# Nanobody mutations against a DL-endopeptidase inhibitor IseA family protein from Pygmaiobacter massiliensis

Target sequence: MALAPLGGINSISDDNIPLPNFLNNDQQKLFLAATRLYTGVGGGGHPGYQPDFSVVITQTVGGVTSNYNLDTAFENYAAFEKAIYATFTKAYGKELLSDVGIKEHDGKLYVVDADRGNIGIGFKRVTYEVVSHSEDQIEFIMRGHYQSDVTKPETTTDYPIRMLKETDGWRFDLFASPAFRS

Starting nanobody (VHH), numbered sequentially along the chain: QVQLVESGGGLVQAGGSLRLSCAASRRLLFRYTMAWFRQAPGKEREFVAKISWGVGVTTYGDSVKGRFTISRDKGKNTVYLQMDSLKPEDTAVYYCAAIGLDFLGDGPEDYDYWGQGTQVTVSS

In silico complex, binder last:
């Protein structure tokens, strides 16, 4: 199975995140892929995704012991790794793959079992600020706008994003994205 | 449940420095946001700084910008606050906070988990 359908991730591109109009179609597809991978890697799952909780490995890193469950969104670790390097530069992809919340074991992907928290609210909207835009580099800010109460001023959070043109296509070497809920 | 434990508070002279630590009991997810808040006697809890756990994007309150630095060590599951050029008005209990799903706002109502706090006292 490839990445989960976008319909299950309302907060990424459909309801609350307009695609950056200064990117062409291929670059926008890459942006969507990066968003899905970032949320999947960082959040322990996608909508429509469920780890196999009966398949567990346990690891201690830096004095913290954690359980890791088999990921079922990707066919295997090689498929996940391929998606990472198709989307991110080699250097940034290695950094993402080295996150302590991700494990390879027997060719399979495991994701740490962790508390996701409970947030009743999400960003209202997203805007973009282009920092630089050349033939081989695009750098921009994704600015999330948040308002906890209609009587309070909006606040913002800036997510820096950079993509580089490599020999065989564009890659992100810096990516972060807000999580939204519909 | 994530439990947060602050350390490194104490008494320091104005102009001095302190480094606060906040250790988390459970592995923090890539998408966690970690933050420091502070509360001086008789005042409301004030946002100090936040950091996205995975990517390391930082945001600072206006009163501390340029003097304080938030950082984290993902391997040690720990967040830090380096406080330089301390002033008497920085005297407060400092709280570590975390939120697991969204990189949101600066208000204390946005955070799910809280430490018990560590006292910082800056004498003139």

Every structure and binding outcome described here was predicted by computation rather than measured.

## CDR1 near target Y38 and V64

Candidate 1, F30L with E109D, was predicted to bind neither more tightly nor more loosely than the starting design, which remained the parent sequence. In CDR1, F30 had packed against target Y38, G42, L96 and D99, whereas the smaller leucine reached only Y38 and G42. In CDR3, the shorter D109 lost the hydrogen bond to target S148 and the salt bridge to K152. The lost contacts appeared dispensable, although a new hydrogen bond from binder Y32 to target D115 may have compensated.

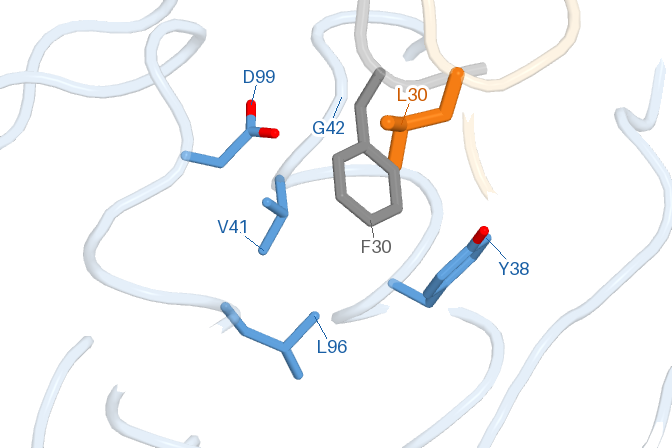
F30L near target Y38, G42, L96 and D99, with the old side chain in gray, the new one in orange and target residues in blue. Each close-up shows one of several predicted models, with close polar atoms joined by dashes; the text follows the consensus of the predictions, so the two can differ.

Candidate 2, carrying R26N, Y32K, V55M and I99W, was predicted to lose affinity and was discarded. In the parent sequence, Y32 had hydrogen-bonded to the backbone of target D115, and V55 in CDR2 had packed against target Y38. Binder R26 and I99 had made little or no contact. No reliable pose emerged, so the loss could not be traced to a particular mutation.

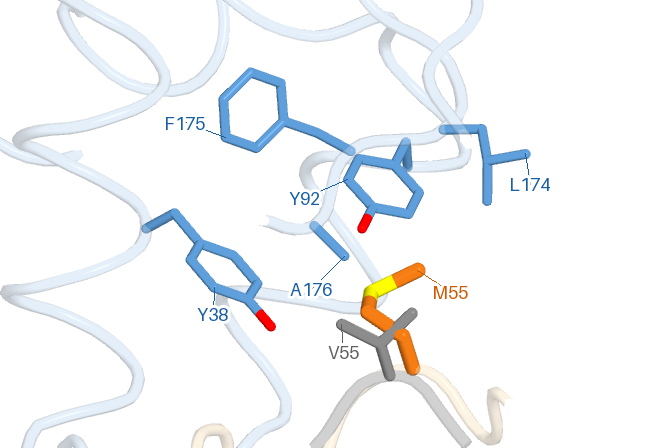
V55M near target Y38, Y92, F175 and A176.

Following R27L and F103A in candidate 3, the modelled complex was about equally stable, and the parent sequence was kept. R27 in CDR1 had hydrogen-bonded to the backbone of target V61 and packed against V64, V100 and V112. Leucine only grazed target D115–G117, while A103 in CDR3 lacked the former backbone hydrogen bond to target Y159. The binder shifted, bringing L28 against target G42 and V112 and pairing the R26 backbone with that of target D115, which may have offset the losses.

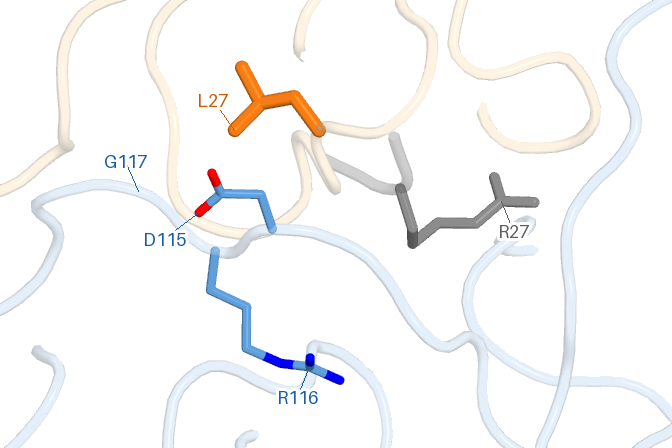
R27L near target D115, R116 and G117, with the old binder laid onto the new pose.

In candidate 4, F30N with G100R was predicted to help binding, and this became the parent sequence. N30 retained only the contact with target G42. In CDR3, G100 had scarcely reached target R116, but arginine packed along target D115 and G117 and formed a salt bridge with D115. This charge pairing was a plausible source of the gain, although neither mutation was tested alone.

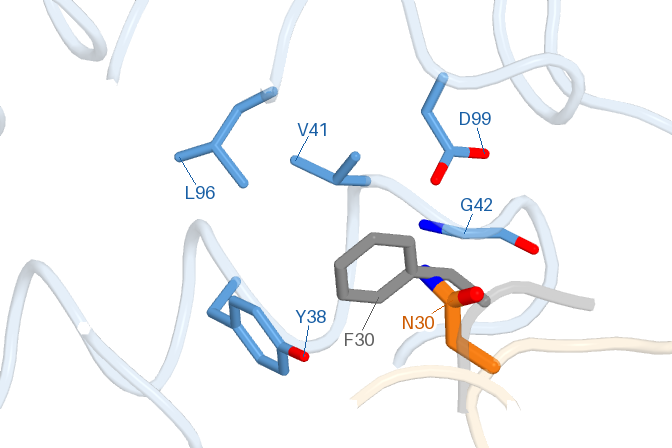
F30N near target Y38, G42, L96 and D99.

## CDR3 and CDR1 along target D115–F123

L101Y with L104A, in candidate 5, was expected to weaken binding greatly and was not retained. Both sites lay in CDR3. L101 had rested against target N118 and G120, whereas the bulkier tyrosine met I121 and Y146. L104 had packed against target F123, Y146 and T157, and alanine made no lasting contact. Binder Y32 and Y113 also lost their hydrogen bonds to target D115, suggesting a disturbance beyond the mutated sites.

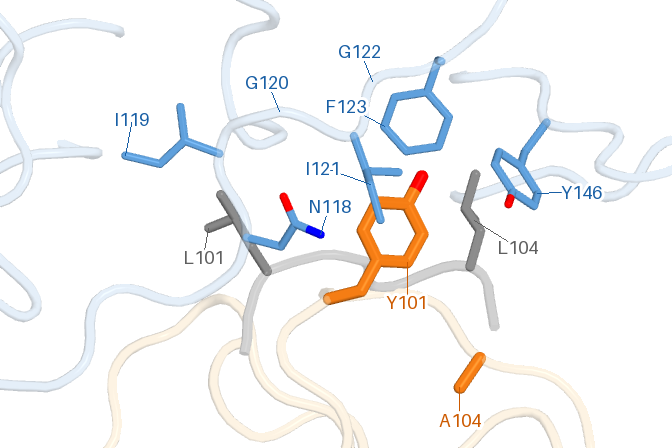
L101Y and L104A near target N118, G120, I121, F123 and Y146.

With R27S and F103V, candidate 6 was predicted to bind far more loosely than the parent sequence and was dropped. Serine was probably too short to reproduce the contacts of R27 with target V61, V64, V100 and V112, and valine removed a ring that had packed against target I121. The pose was unresolved, however, and candidate 3 had tolerated changes at both positions, so neither original residue could be called indispensable.

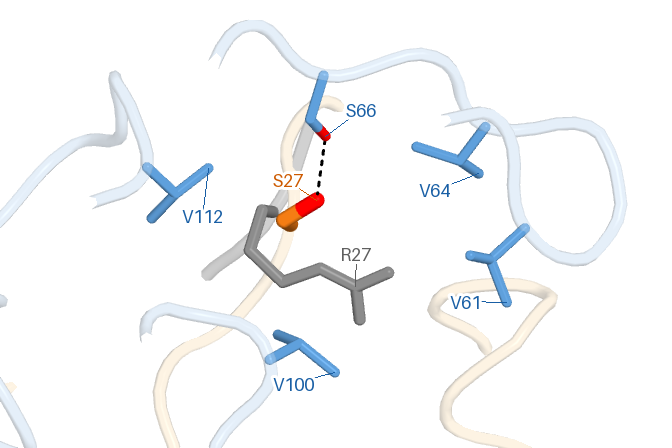
R27S near target V61, V64, V100 and V112.

Candidate 7 combined R27K, Y32V, L101K and D102N, which made it a much looser binder in the prediction, and it was set aside. K27 preserved the charge but not the branched hydrogen-bonding group of arginine. V32 removed the ring beside target D115, K101 placed a charge where leucine had met target N118 and G120, and N102 neutralized a residue only marginally in contact with target I121. Without a dependable pose, the cause remained open.

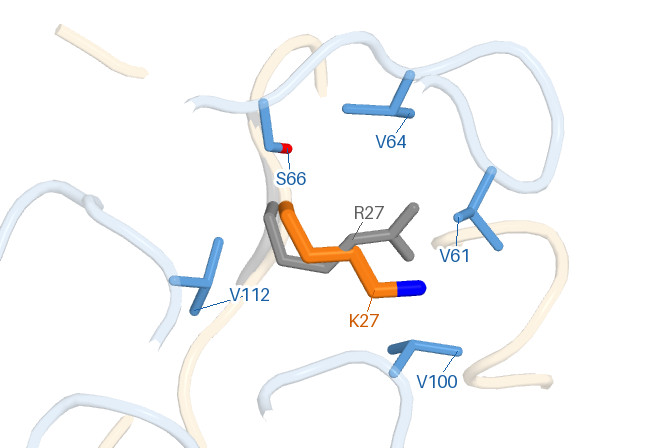
R27K near target V61, V64, V100 and V112, with the variant laid onto the earlier design's pose.

Candidate 8, the L29F and N30S variant of CDR1, lost predicted affinity and was not adopted. Like leucine, F29 packed against target G43, G44 and R116, but it exchanged A114 for G45 and gained a backbone hydrogen bond with D115. S30 lost the contact with target G42. The salt bridge from binder R100 and the hydrogen bond from Y113, both to target D115, disappeared, which may have outweighed the new bond.

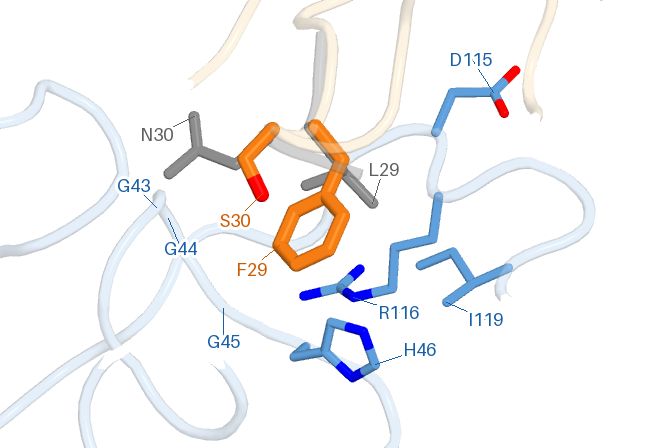
L29F and N30S near target G43, G44, G45, D115 and R116.

## CDR3 near target Y146 and K152

Following F103N and E109K in candidate 9, the computed complex was less stable, and the parent sequence stood. N103 traded packing against target I121 for packing and a backbone hydrogen bond at T157. K109 lost the salt bridge to target K152. Since candidate 1 had tolerated losing that bridge, repulsion between the lysines or removal of the F103 ring seemed a likelier explanation.

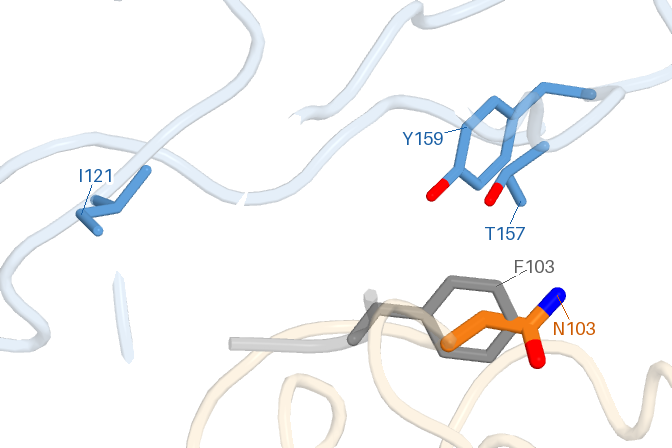
F103N near target I121, T157 and Y159.

For candidate 10, L104Q with E109Q helped predicted binding, and both mutations were carried forward. Q104 only brushed target Y146, T155 and T157, where leucine had packed firmly against F123, Y146 and T157. Q109 stayed near target K152 without a salt bridge. Elsewhere, binder F103 packed against target G122 and binder D110 hydrogen-bonded to target S148. The direct contacts did not explain the gain, though CDR3 may have settled more favorably.

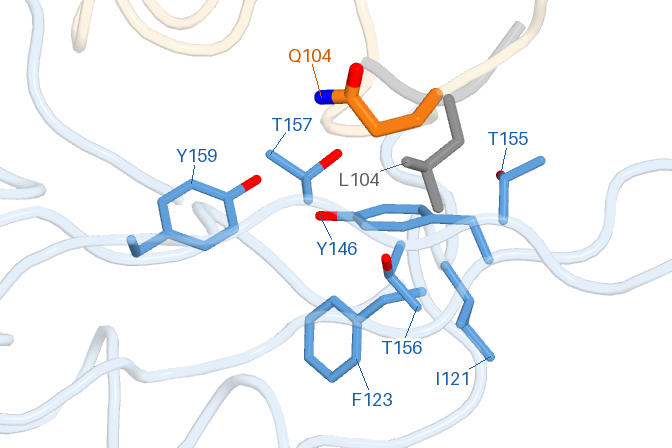
L104Q near target F123, Y146, T155 and T157.

Candidate 11, Y32L with F103L, was expected to weaken binding sharply and was discarded. L32 packed against target G117 but lost the hydrogen bond to the D115 backbone, and position 103 moved from target G122 to Y146. Hydrogen bonds from binder R31, D110 and Y113 to target R116, S148 and D115, respectively, also vanished. Leucine apparently supported this network less well than at least one of the aromatic residues.

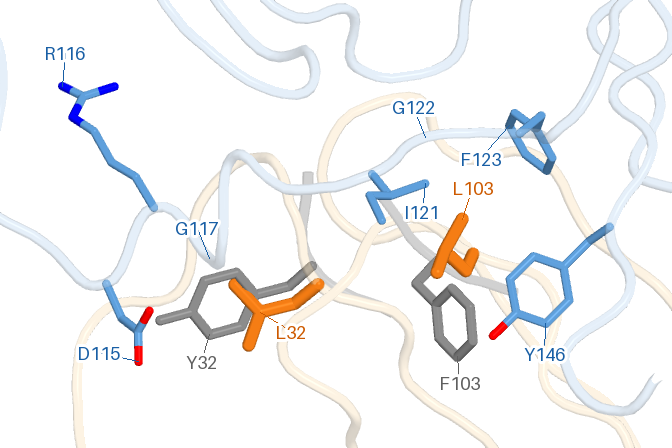
F103L and Y32L near target D115, G117, G122 and Y146.

## CDR1 and CDR2 near target D115 and Y159

With L29G, Y32D, R100G and Q104L, candidate 12 was predicted to bind more loosely, leaving the parent sequence unchanged. G29 gave up packing against target G43, A114 and R116, while L104 regained target F123 and Y146. G100 lost the salt bridge to target D115, and D32 replaced a hydrogen bond to that residue's backbone with a nearby negative charge. A poorer charge match around target D115 may therefore have contributed.

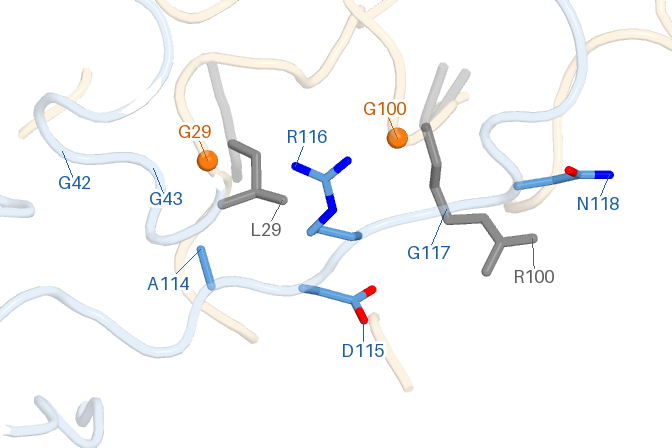
L29G and R100G near target G43, A114, D115, R116 and G117.

Candidate 13, with L29G, R31G, G54V and V57I, was a tighter binder in the prediction and became the parent sequence. The pose shifted. G29 exchanged side-chain packing for a backbone hydrogen bond with target D115, while G31 surrendered the packing and hydrogen bond that arginine had made with target R116. Binder R27 gained hydrogen bonds to target V64, S66 and D115. In CDR2, V54 remained peripheral, but I57 packed against target T157 and Y159, where valine had merely grazed D158. The glycines may have let CDR1 lie closer to the target, although L29G had also appeared in candidate 12 and no mutation was isolated.

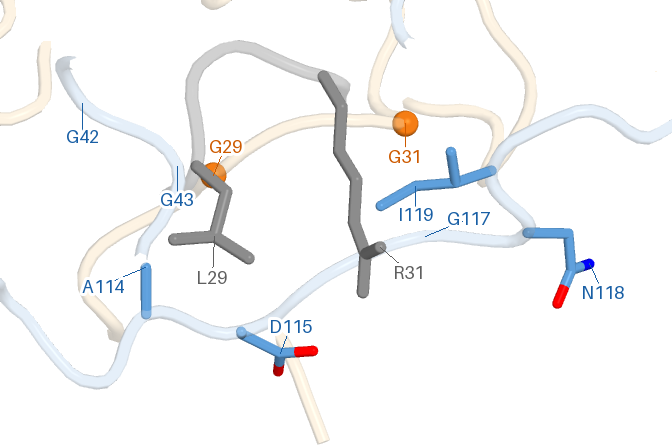
R31G and L29G near target A114, D115, G117, N118 and I119.

Candidate 14, the L28H and I57L variant, was predicted to lose affinity and was dropped. H28 in CDR1 remained as loosely associated with target A114 and D115 as leucine had been. L57 kept target Y159 but lost T157, suggesting that the branching of isoleucine fitted this surface better, although a cost from histidine could not be excluded.

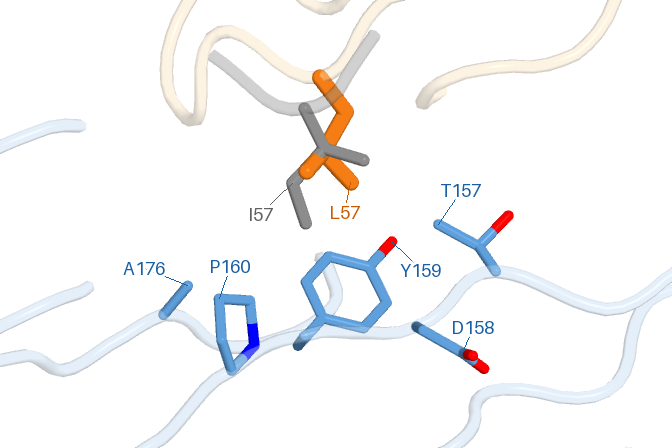
I57L near target T157, D158 and Y159.

Following R26N, G31M, V55Y and I57Y in candidate 15, the modelled complex was less stable, and the mutations were not kept. M31 added packing against target G117–I119 and A179 and a backbone hydrogen bond with R116. Y55 reached beyond target Y159 to hydrogen-bond with Y38 and the S177 backbone, while Y57 exchanged target T157 for P160 and A176. However, N26 lost the salt bridge to target D115, and binder R27 lost its bonds to target V64 and S66. The added bulk may have unseated CDR1.

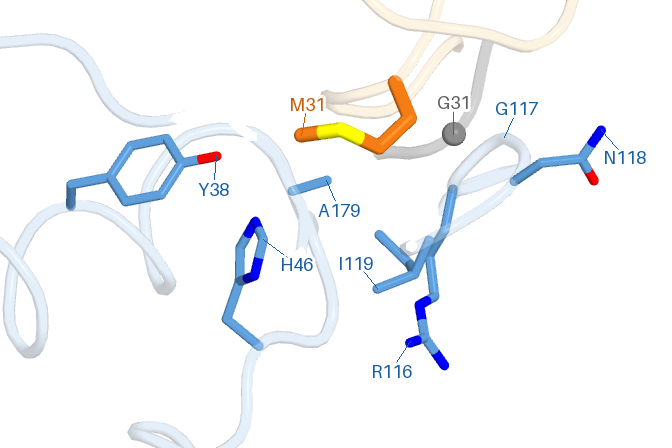
G31M near target R116, G117, N118, I119 and A179.

## The interface as a whole

Candidate 13 was the best design overall, with a confidently modelled interface and far better predicted binding than the start. It carried L29G, F30N, R31G, G54V, V57I, G100R, L104Q and E109Q.

Final sequence: QVQLVESGGGLVQAGGSLRLSCAASRRLGNGYTMAWFRQAPGKEREFVAKISWVVGITTYGDSVKGRFTISRDKGKNTVYLQMDSLKPEDTAVYYCAAIRLDFQGDGPQDYDYWGQGTQVTVSS

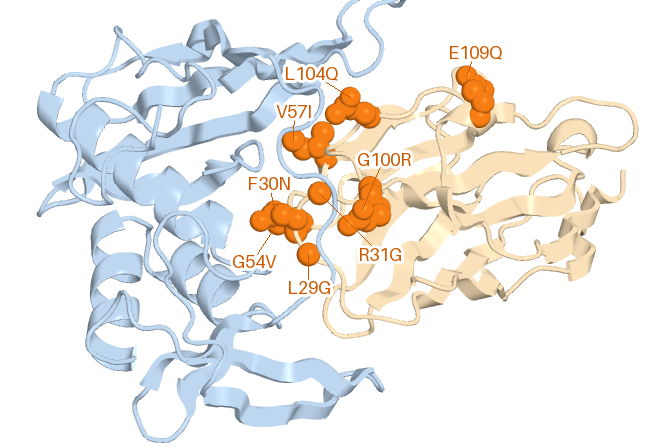
The final complex, with the target in pale blue, the binder in pale orange and side chains that differ from the start as orange spheres.

The predictions favored close polar pairing with the target's D115–N118 loop, although mutations were always assessed in groups. In the final binder, R26 supplied a salt bridge and Y32 a hydrogen bond to target D115, the backbones of R27, G29 and N30 bonded to the loop, and R100 bonded to target R116 and N118. Glycines at 29 and 31 accompanied this arrangement. The long R27 side chain also lay across target V64, V100 and V112.

Around this core, the predictions favored moderately sized hydrophobic residues, with binder V55 and I57 on target Y159 and L101 on target I121. Binder F103 rested on target T157, and the polar Q104 bonded to target S148 and the I121 backbone. A negative charge at binder position 109 was unnecessary.

Combinations that replaced binder R26, Y32 or L101, enlarged V55 or put lysine at 109 were disfavored, and most changes to R27 or F103 accompanied poorer predicted binding. Additional contacts did not improve the predictions when existing bonds to target D115 were lost.